Mutating a nanobody against glycine cleavage system H protein

The target is glycine cleavage system H protein from a Bacillota bacterium: MYPEELNYHKEHTWVKKEGNEALIGITKYAVEQLGEILFVEMPDEDDDIEKGEEFGVVESSKVASDLIAPISGELLEINEDVEDDPDLLSEAPYDSWIIKVKIEDEEEFESLLESKDYKAQLD

The starting nanobody, numbered sequentially like the target, is: QVQLVESGGGLVQAGGSLRLSCAASGSLSNVYYEGWYRQAPGKQRELVAAIKKNGSIYYADSVKGRFTLSRDNAKNTVYLQMNSLKPEDTAVYYCNVLMKREYWGQGTQVTVSS

A model of the two together, with the target as the first chain:
């Protein structure tokens, strides 16, 4: 349940690298902890994305949780489909990217967890 | 600015019904969700029901089948129909709307006696 082609951050975000760009979303584990997702607060168009800092918020029936950036980069796009229909995150978390960034620092990407290491830290 | 005014709270016997209303004054635009929270004495505020941007409606497990959330767009008003009320439903009920900012009503007391 944690695709091997993705890289992971300990705060439950995933990264799919596509050349010098990356798609970022939340893991199935994060979705399970959140419960019913009501709203995703997206970053503004002009925001820079900084590793380890929040880039948005997920509001659920249980809690509001910060979305923690797994890597730094220039914000290229938000996923308006997810903004309009947050249920996509619960239905297909690994198909439902939240933001797309231009990768700023390749070393940050290299420091991300592989699927096996991410899974191991959950327990 | 948006103001939310709740009404319809009160005292009711267990098994009874109440209908809460939340009328919005001002313009509602780009609503992400709207609905009702409640807070019982000594407990944390909990989400009761919400209409999401995609039109789907969430209900807390404790109220499913008993409560119905609906909206009258002409009146800019959201209703919470509460049937088969139980003493554990006793709480202050707050109307909530999320747009660019989050808006809350002042709350309306619902008391269910056994």
């Amino acid at each position: 349940m944690y695709p091997e082609e993705l890289n992971y951050h300990k705060e439950h975000t995933w990264v799919k690298k596509e050349g010098n760009e990356a798609l970022i979303g939340i893991t199935k584990y994060a979705v399970e902890q959140l419960g019913e997702i009501l709203f995703v607060e997206m970053p503004d168009e002009d925001d820079d994305i900084e590793k380890g800092e929040e880039f948005g918020v997920v509001e659920s029936s249980k809690v509001a949780s910060d979305l923690i950036a797994p890597i730094s980069g220039e914000l290229l796009e938000i996923n308006e489909d997810v903004e309009d229909d947050p249920d996509l995150l619960s239905e297909a978390p690994y198909d439902s990217w939240i933001i797309k960034v231009k990768i700023e620092d390749e070393e940050e990407f290299e420091s991300l967890l592989e699927s096996k290491d991410y899974k191991a830290q959950l327990d | 600015q948006v103001q939310l005014v709740e009404s319809g709270g009160g005292l009711v016997q267990a098994g009874g019904s109440l209908r809460l209303s939340c009328a919005a004054s001002g313009s509602l635009s780009n609503v992400y969700y709207e609905g009702w929270y409640r807070q019982a004495p000594g407990k944390q505020r909990e989400l009761v029901a919400a209409i999401k941007k995609n039109g789907s409606i969430y209900y807390a497990d404790s109220v499913k089948g008993r409560f119905t959330l609906s909206r009258d767009n002409a009146k800019n008003t959201v209703y919470l129909q509460m049937n088969s009320l139980k003493p554990e439903d006793t709480a202050v009920y707050y109307c909530n709307v999320l747009m660019k900012r989050e808006y809350w009503g002042q709350g309306t007391q619902v008391t269910v006696s056994s």

All structures and binding effects described here come from computation, and none has been measured.

What does K52Y/K53H/L98R, spanning CDR2 and CDR3, do to the starting nanobody? This mutant is predicted to bind far more weakly. In the starting design, K52 forms salt bridges with target E36 and D87 and hydrogen-bonds to the backbone of target I37, K53 pairs with target D84, and L98 rests against target F39. The mutant cannot be placed reliably on the target. Removing two lysines from an acidic surface is a plausible cause, though the three mutations are not separated. The starting design remains the parent sequence, the best so far and the basis of the next mutant.

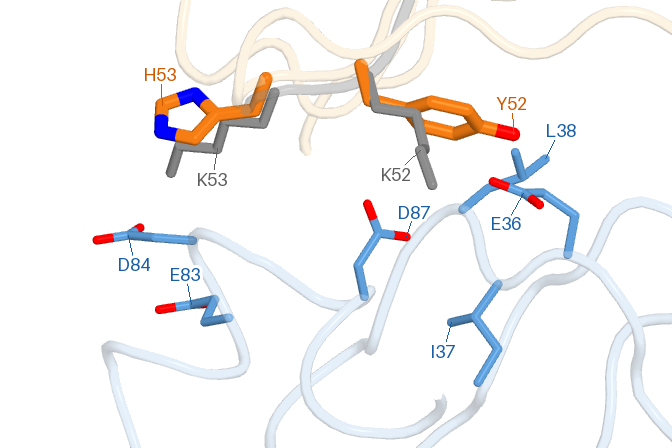
K52Y/K53H is overlaid on the earlier pose near target E36, I37, L38, E83, D84 and D87, with old side chains gray, new ones orange and target residues blue. Here and below, any dashes link polar atoms that lie close in one sampled model; the text follows the consensus of the predictions, so the two can differ.

How does N54M in CDR2 fare? It is expected to help. Binder N54 hydrogen-bonds to target D85 and D87, and methionine gives up both bonds while still lying against D85. Hydrogen bonds near a surface compete with water and can be worth little, so a flexible nonpolar side chain may be the better bargain, although the contacts alone do not explain the gain. N54M joins the parent sequence.

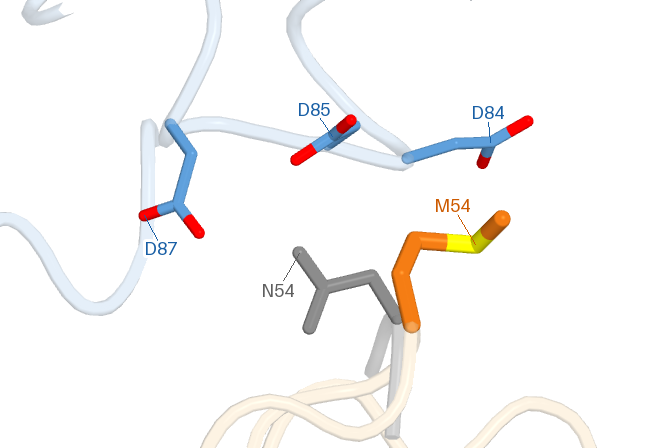
N54M is shown with target D84, D85 and D87.

What follows from Y58N, also in CDR2? The predicted effect is strongly negative. The binder's tyrosine lies against target loop residues E36 and S61, and with asparagine no dependable binding arrangement emerges. A short amide probably cannot cover the surface that the ring does.

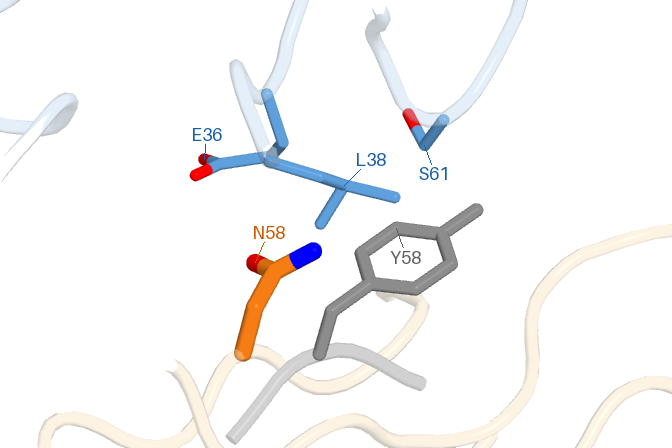
Y58N is shown beside target E36, L38 and S61.

Does Y32H/Y58W/L98D, which alters all three CDRs, help or hurt? It is expected to hurt. Binder Y32 touches target F39 and E83 in the parent sequence, whereas histidine reaches only F39. W58 keeps the old contacts and adds a hydrogen bond to target E36, but D98 gives up target F39 and puts a negative charge near target E59. Binder K53 also loses its packing against target D84, and binder S56 its hydrogen bond to target D87. Charge repulsion may contribute, but no single mutation can be blamed.

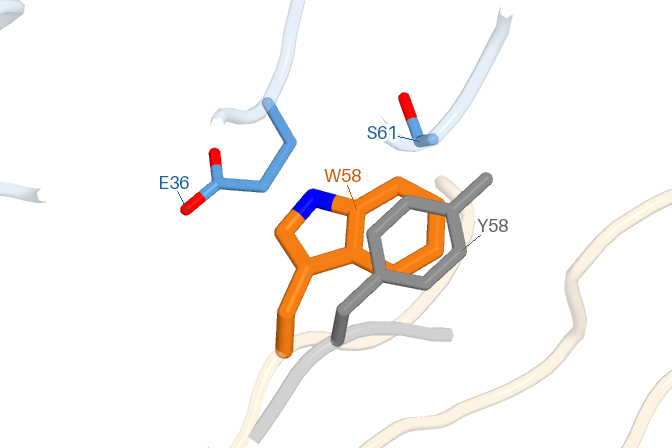
Y58W is shown with target E36 and S61.

How does Y32F/Y58F/E102Q compare with the parent sequence? It is predicted to bind more tightly. Both phenylalanines keep the tyrosines' contacts, F32 with target F39 and E83, and F58 with target E36 and S61, so the hydroxyls appear dispensable. In CDR3, E102 has no lasting contact and Q102 only grazes target E59, but shedding a negative charge may suit this acidic neighborhood. The gain belongs to the set, and all three mutations are carried forward.

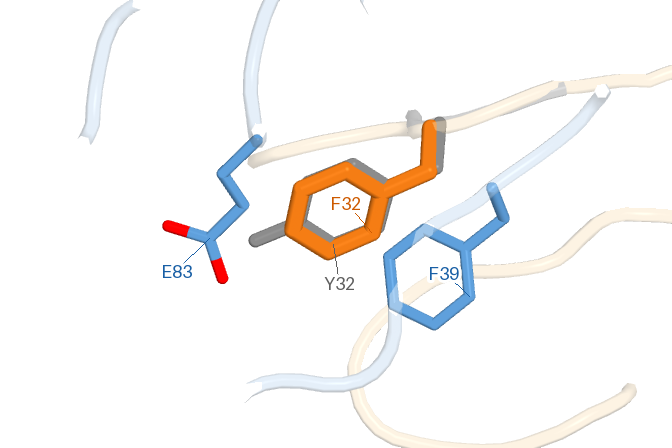
Y32F is shown with target F39 and E83.

What happens with F32A in CDR1? The mutant is far inferior by the score. Alanine still touches target F39, on a strand, but no longer reaches target E83, in a helix. The binder's ring seems to span these two parts of the target in a way that a methyl group cannot.

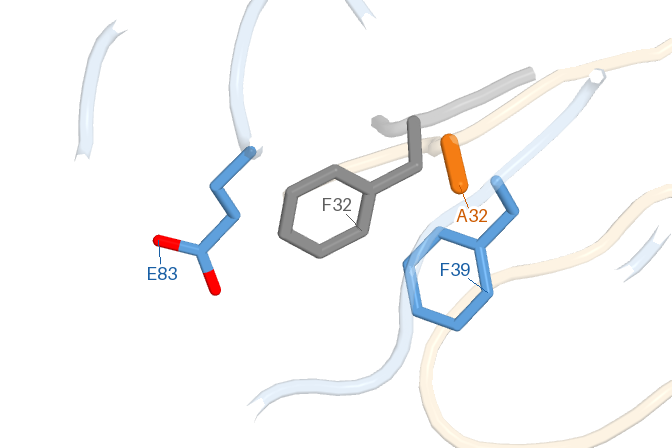
F32A is shown next to target F39 and E83.

What is the effect of S56N in CDR2? The predicted effect is negative. Serine and asparagine each hydrogen-bond to target D87, and binder K52 even gains packing against that residue. These contacts do not account for the decline, and serine stays.

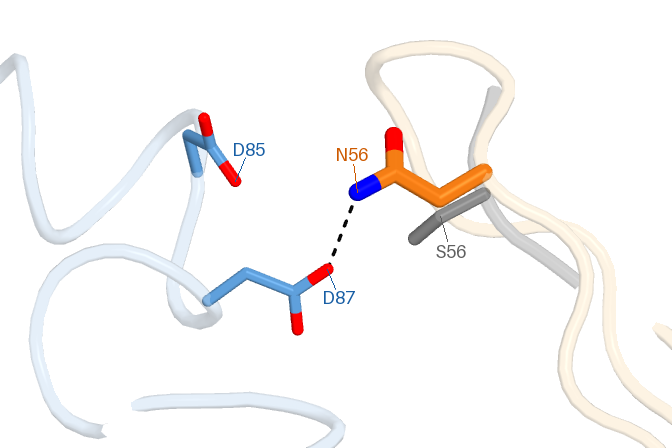
S56N is shown near target D85 and D87.

Where does Y33M/K53Y/F58W, in CDR1 and CDR2, leave the binder? Much weaker binding is predicted, and the modelled complex is too uncertain to show new contacts. In the parent sequence, Y33 lies against target L38 and F39 and hydrogen-bonds to target E59, while K53 forms a salt bridge with target D84. Methionine cannot donate that hydrogen bond, tyrosine lacks the charge, and tryptophan adds bulk beside target E36 and S61. Any of these could contribute.

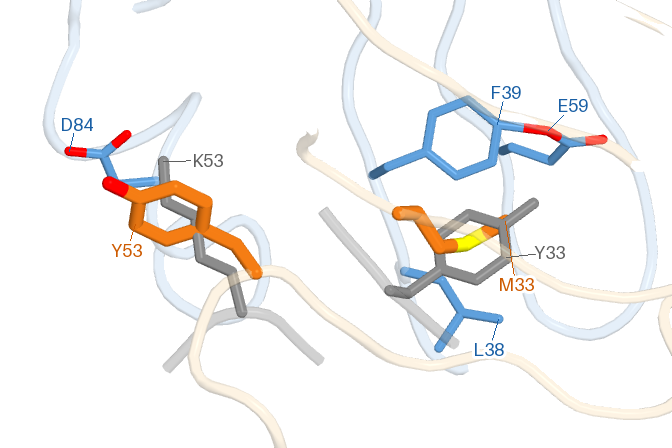
Y33M/K53Y is shown with target L38, F39, E59 and D84.

What does the charge reversal K52E do? It is expected to hurt badly. The CDR2 lysine bridges target E36 and D87, donates a hydrogen bond to the backbone of target I37 and lies along target E36 and L38. With glutamate, no credible placement is found. The likely reason is that a carboxylate would repel both acidic partners and have no hydrogen to offer the backbone.

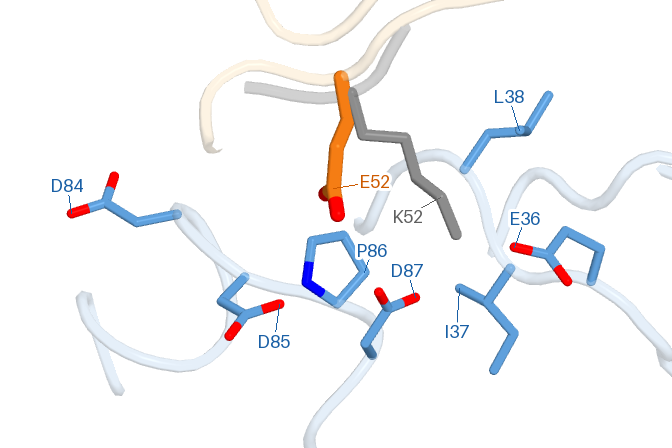
K52E is overlaid on the earlier pose among target E36, I37, L38 and D84 through D87.

How does the binder respond to F32S? It is predicted to bind far more weakly. Like alanine, serine keeps a contact with target F39 and loses the one with target E83. A polar and a nonpolar small residue thus behave alike, which points to the missing ring as the cause.

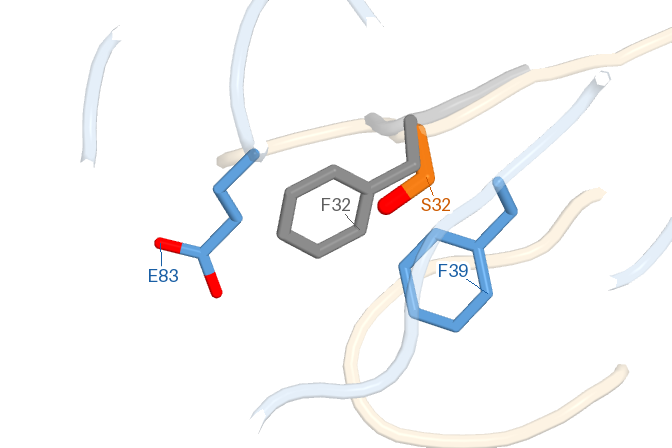
F32S is shown with target F39 and E83.

What comes of combining F32D/Y33N/S56R? The predicted effect is large and negative, and the mutant's position on the target is unresolved. It removes both CDR1 rings that cover target F39, puts an acid where F32 meets target E83, and replaces the serine that bonds to target D87. Arginine might in principle pair with that aspartate, but its own effect cannot be read from this combination.

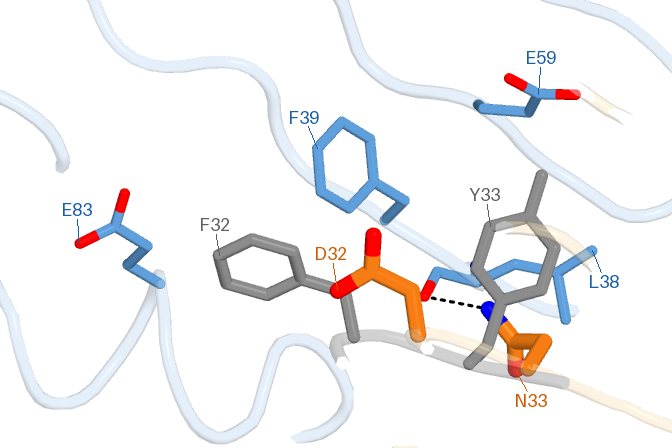
F32D/Y33N is shown near target L38, F39, E59 and E83.

How does F32H/Y33W/A50I rank? It is far inferior by the score, with no trustworthy model of its contacts. The CDR1 positions facing target L38, F39, E59 and E83 keep rings, but of different size and polarity, and the hydroxyl that bonds to E59 is gone. In CDR2, A50 only brushes target L38, and isoleucine adds bulk there. Having just any rings in CDR1 may not be enough, though this mutant cannot apportion the loss.

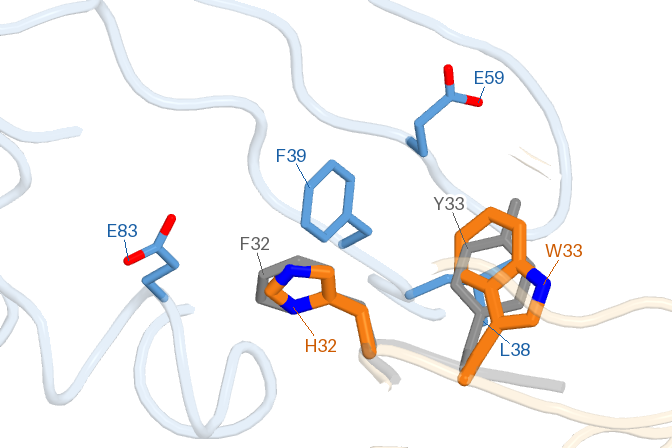
F32H/Y33W is shown with target L38, F39, E59 and E83.

What does Y33N do by itself? It is expected to hurt greatly. Asparagine finds a hydrogen bond to the backbone of target L38, but loses the tyrosine's packing against target L38 and F39 and its bond to target E59. One new polar contact appears to be poor compensation for a side chain that engages three strand residues at once.

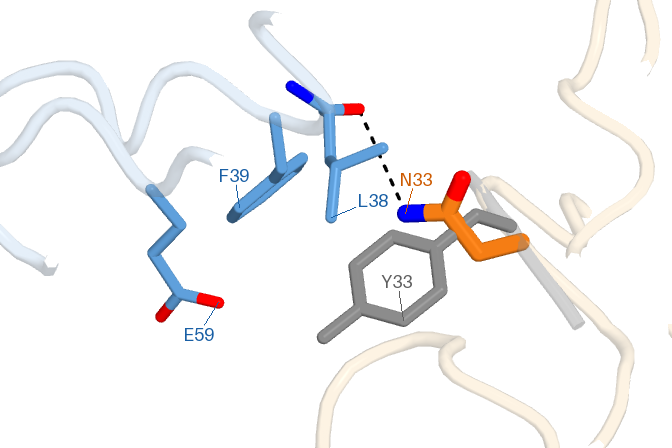
Y33N is shown beside target L38, F39 and E59.

What if F58Y restores the original residue at that position? The predicted effect is about neutral. Either ring sits against target E36 and S61, so the hydroxyl seems to matter little. Together with Y58N, this suggests that the ring is what counts, and that the earlier gain from Y32F/Y58F/E102Q owes more to one or both of the other mutations. The parent sequence keeps F58.

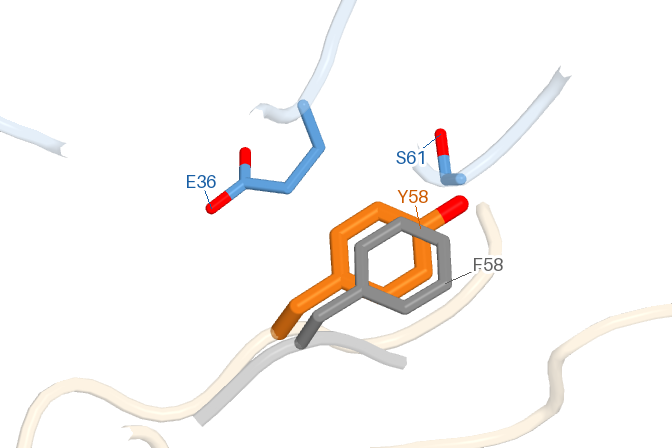
F58Y is shown with target E36 and S61.

How does F32L, an exchange of one hydrophobic residue for another, turn out? This mutant is predicted to bind much more weakly. Leucine touches target E83 but loses target F39, and the nanobody shifts. Binder F58 now meets target L38, while binder R101 gains a salt bridge to target E41 and a hydrogen bond to the backbone of target M42. In exchange, binder Y33 and S56 lose their hydrogen bonds to target E59 and D87, and framework L47 leaves target S61. A flat ring at position 32 may hold the whole interface in register better than a branched side chain.

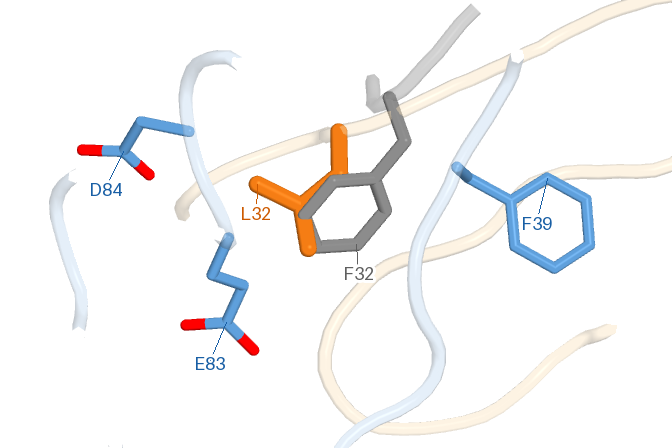
F32L is shown near target F39, E83 and D84.

What is the result of Y33F? The predicted effect is strongly negative. Phenylalanine preserves the packing against target L38 and F39, and the only contact lost is the hydrogen bond to target E59. That bond therefore seems central. A tyrosine hydroxyl that is optional at binder position 58 matters greatly here, where it has a carboxylate partner.

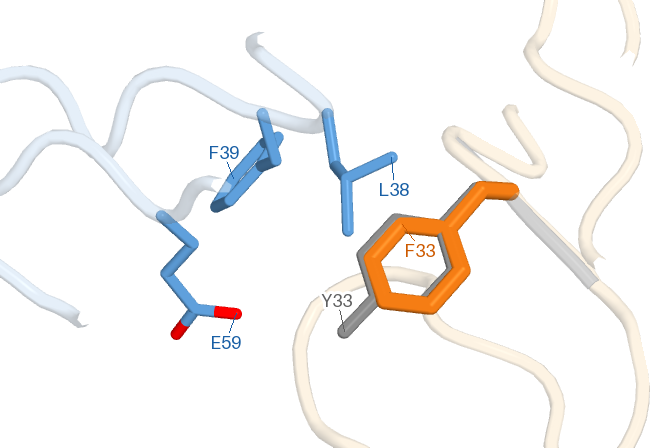
Y33F is shown with target L38, F39 and E59.

What does L98R in CDR3 do as a single mutation? The mutant is predicted to bind far more tightly. Arginine keeps the contact that leucine makes with target F39 and adds a salt bridge to target E59. Its long side chain and charged tip appear well matched to an aromatic residue with an acid nearby. The poor showing of K52Y/K53H/L98R thus probably stems from the lysine replacements, although the background differs. L98R enters the parent sequence.

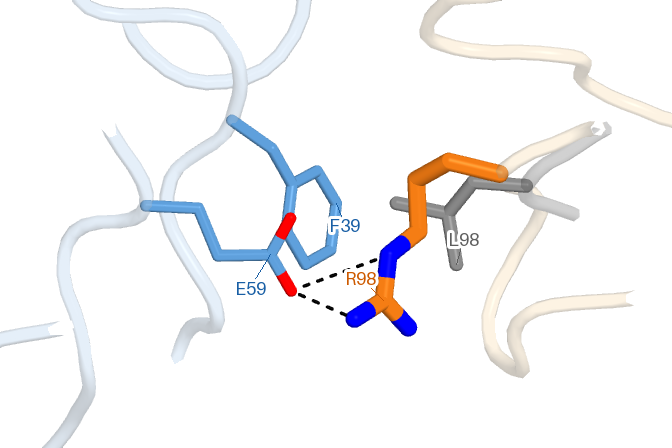
L98R is shown beside target F39 and E59.

How does F32I/S56H/R98K compare with this new parent sequence? It is far inferior by the score. I32 retains target F39 but loses target E83, H56 still hydrogen-bonds to target D87, and K98 touches target F39 without the salt bridge to target E59. Binder K52 also comes away from target L38. Positive charge alone does not seem to secure the bridge from position 98, but that loss cannot be weighed apart from the others.

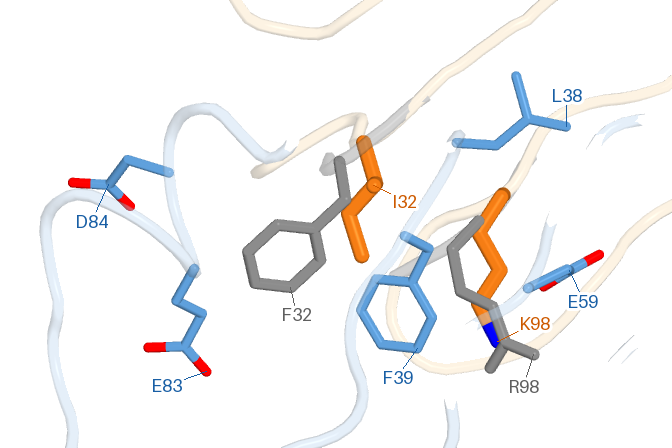
F32I/R98K is shown with target L38, F39, E59, E83 and D84.

What does A50I do alone? It is expected to make little difference. Isoleucine turns a glancing contact with target L38 into real packing, and binder Y33 gains packing against target E59, while binder K52 loses its packing against target E36. These changes may offset each other, and alanine is retained. The tolerance of isoleucine here suggests that the CDR1 mutations are the main trouble in F32H/Y33W/A50I.

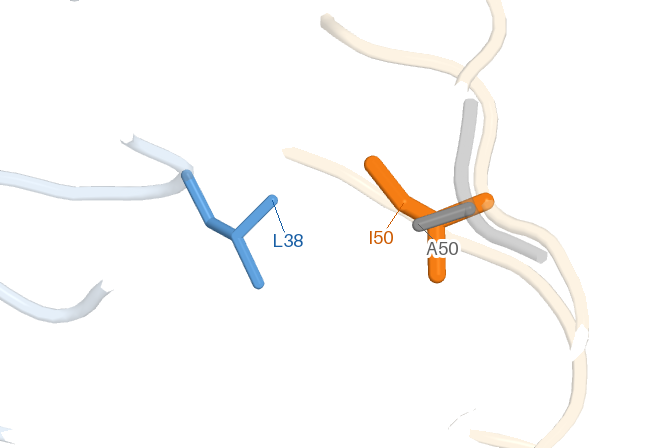
A50I is shown with target L38.

The best design overall carries Y32F/N54M/Y58F/L98R/E102Q. It is predicted to bind far more tightly than the starting nanobody, and its interface is modelled with confidence.

Its sequence is: QVQLVESGGGLVQAGGSLRLSCAASGSLSNVFYEGWYRQAPGKQRELVAAIKKMGSIFYADSVKGRFTLSRDNAKNTVYLQMNSLKPEDTAVYYCNVRMKRQYWGQGTQVTVSS

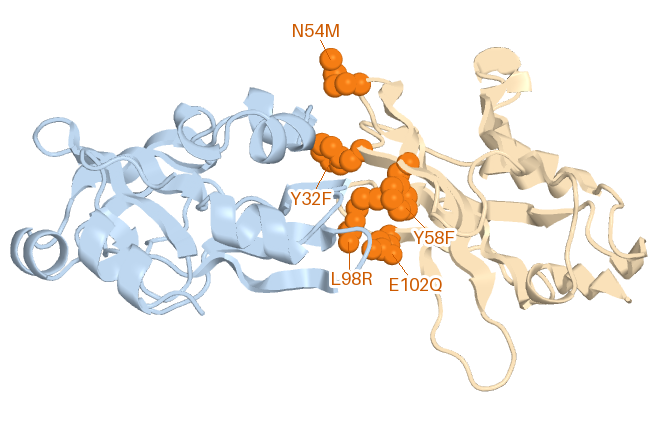
The whole final complex is shown with the target pale blue, the binder pale orange and the side chains that differ from the start as orange spheres.

The predictions favor a binder that covers the target's hydrophobic L38 and F39 and meets the surrounding acids with positive charges and hydrogen-bond donors. In CDR1, that means phenylalanine at 32 to span target F39 and E83, as tyrosine also does, and specifically tyrosine at 33 to bond to target E59. In CDR3, arginine at 98 engages both target F39 and E59. In CDR2, they favor lysine at 52 between target E36 and D87, methionine over asparagine at 54, serine over asparagine at 56, and either phenylalanine or tyrosine at 58. Binder K53, paired with target D84, and framework L47, against target L38 and S61, complete the interface, though neither is tested alone. Position 50 accepts alanine or isoleucine.

The predictions disfavor small or aliphatic residues at binder position 32, loss of the hydroxyl at 33, loss of the ring at 58, and negative charge at 52 and probably at 98.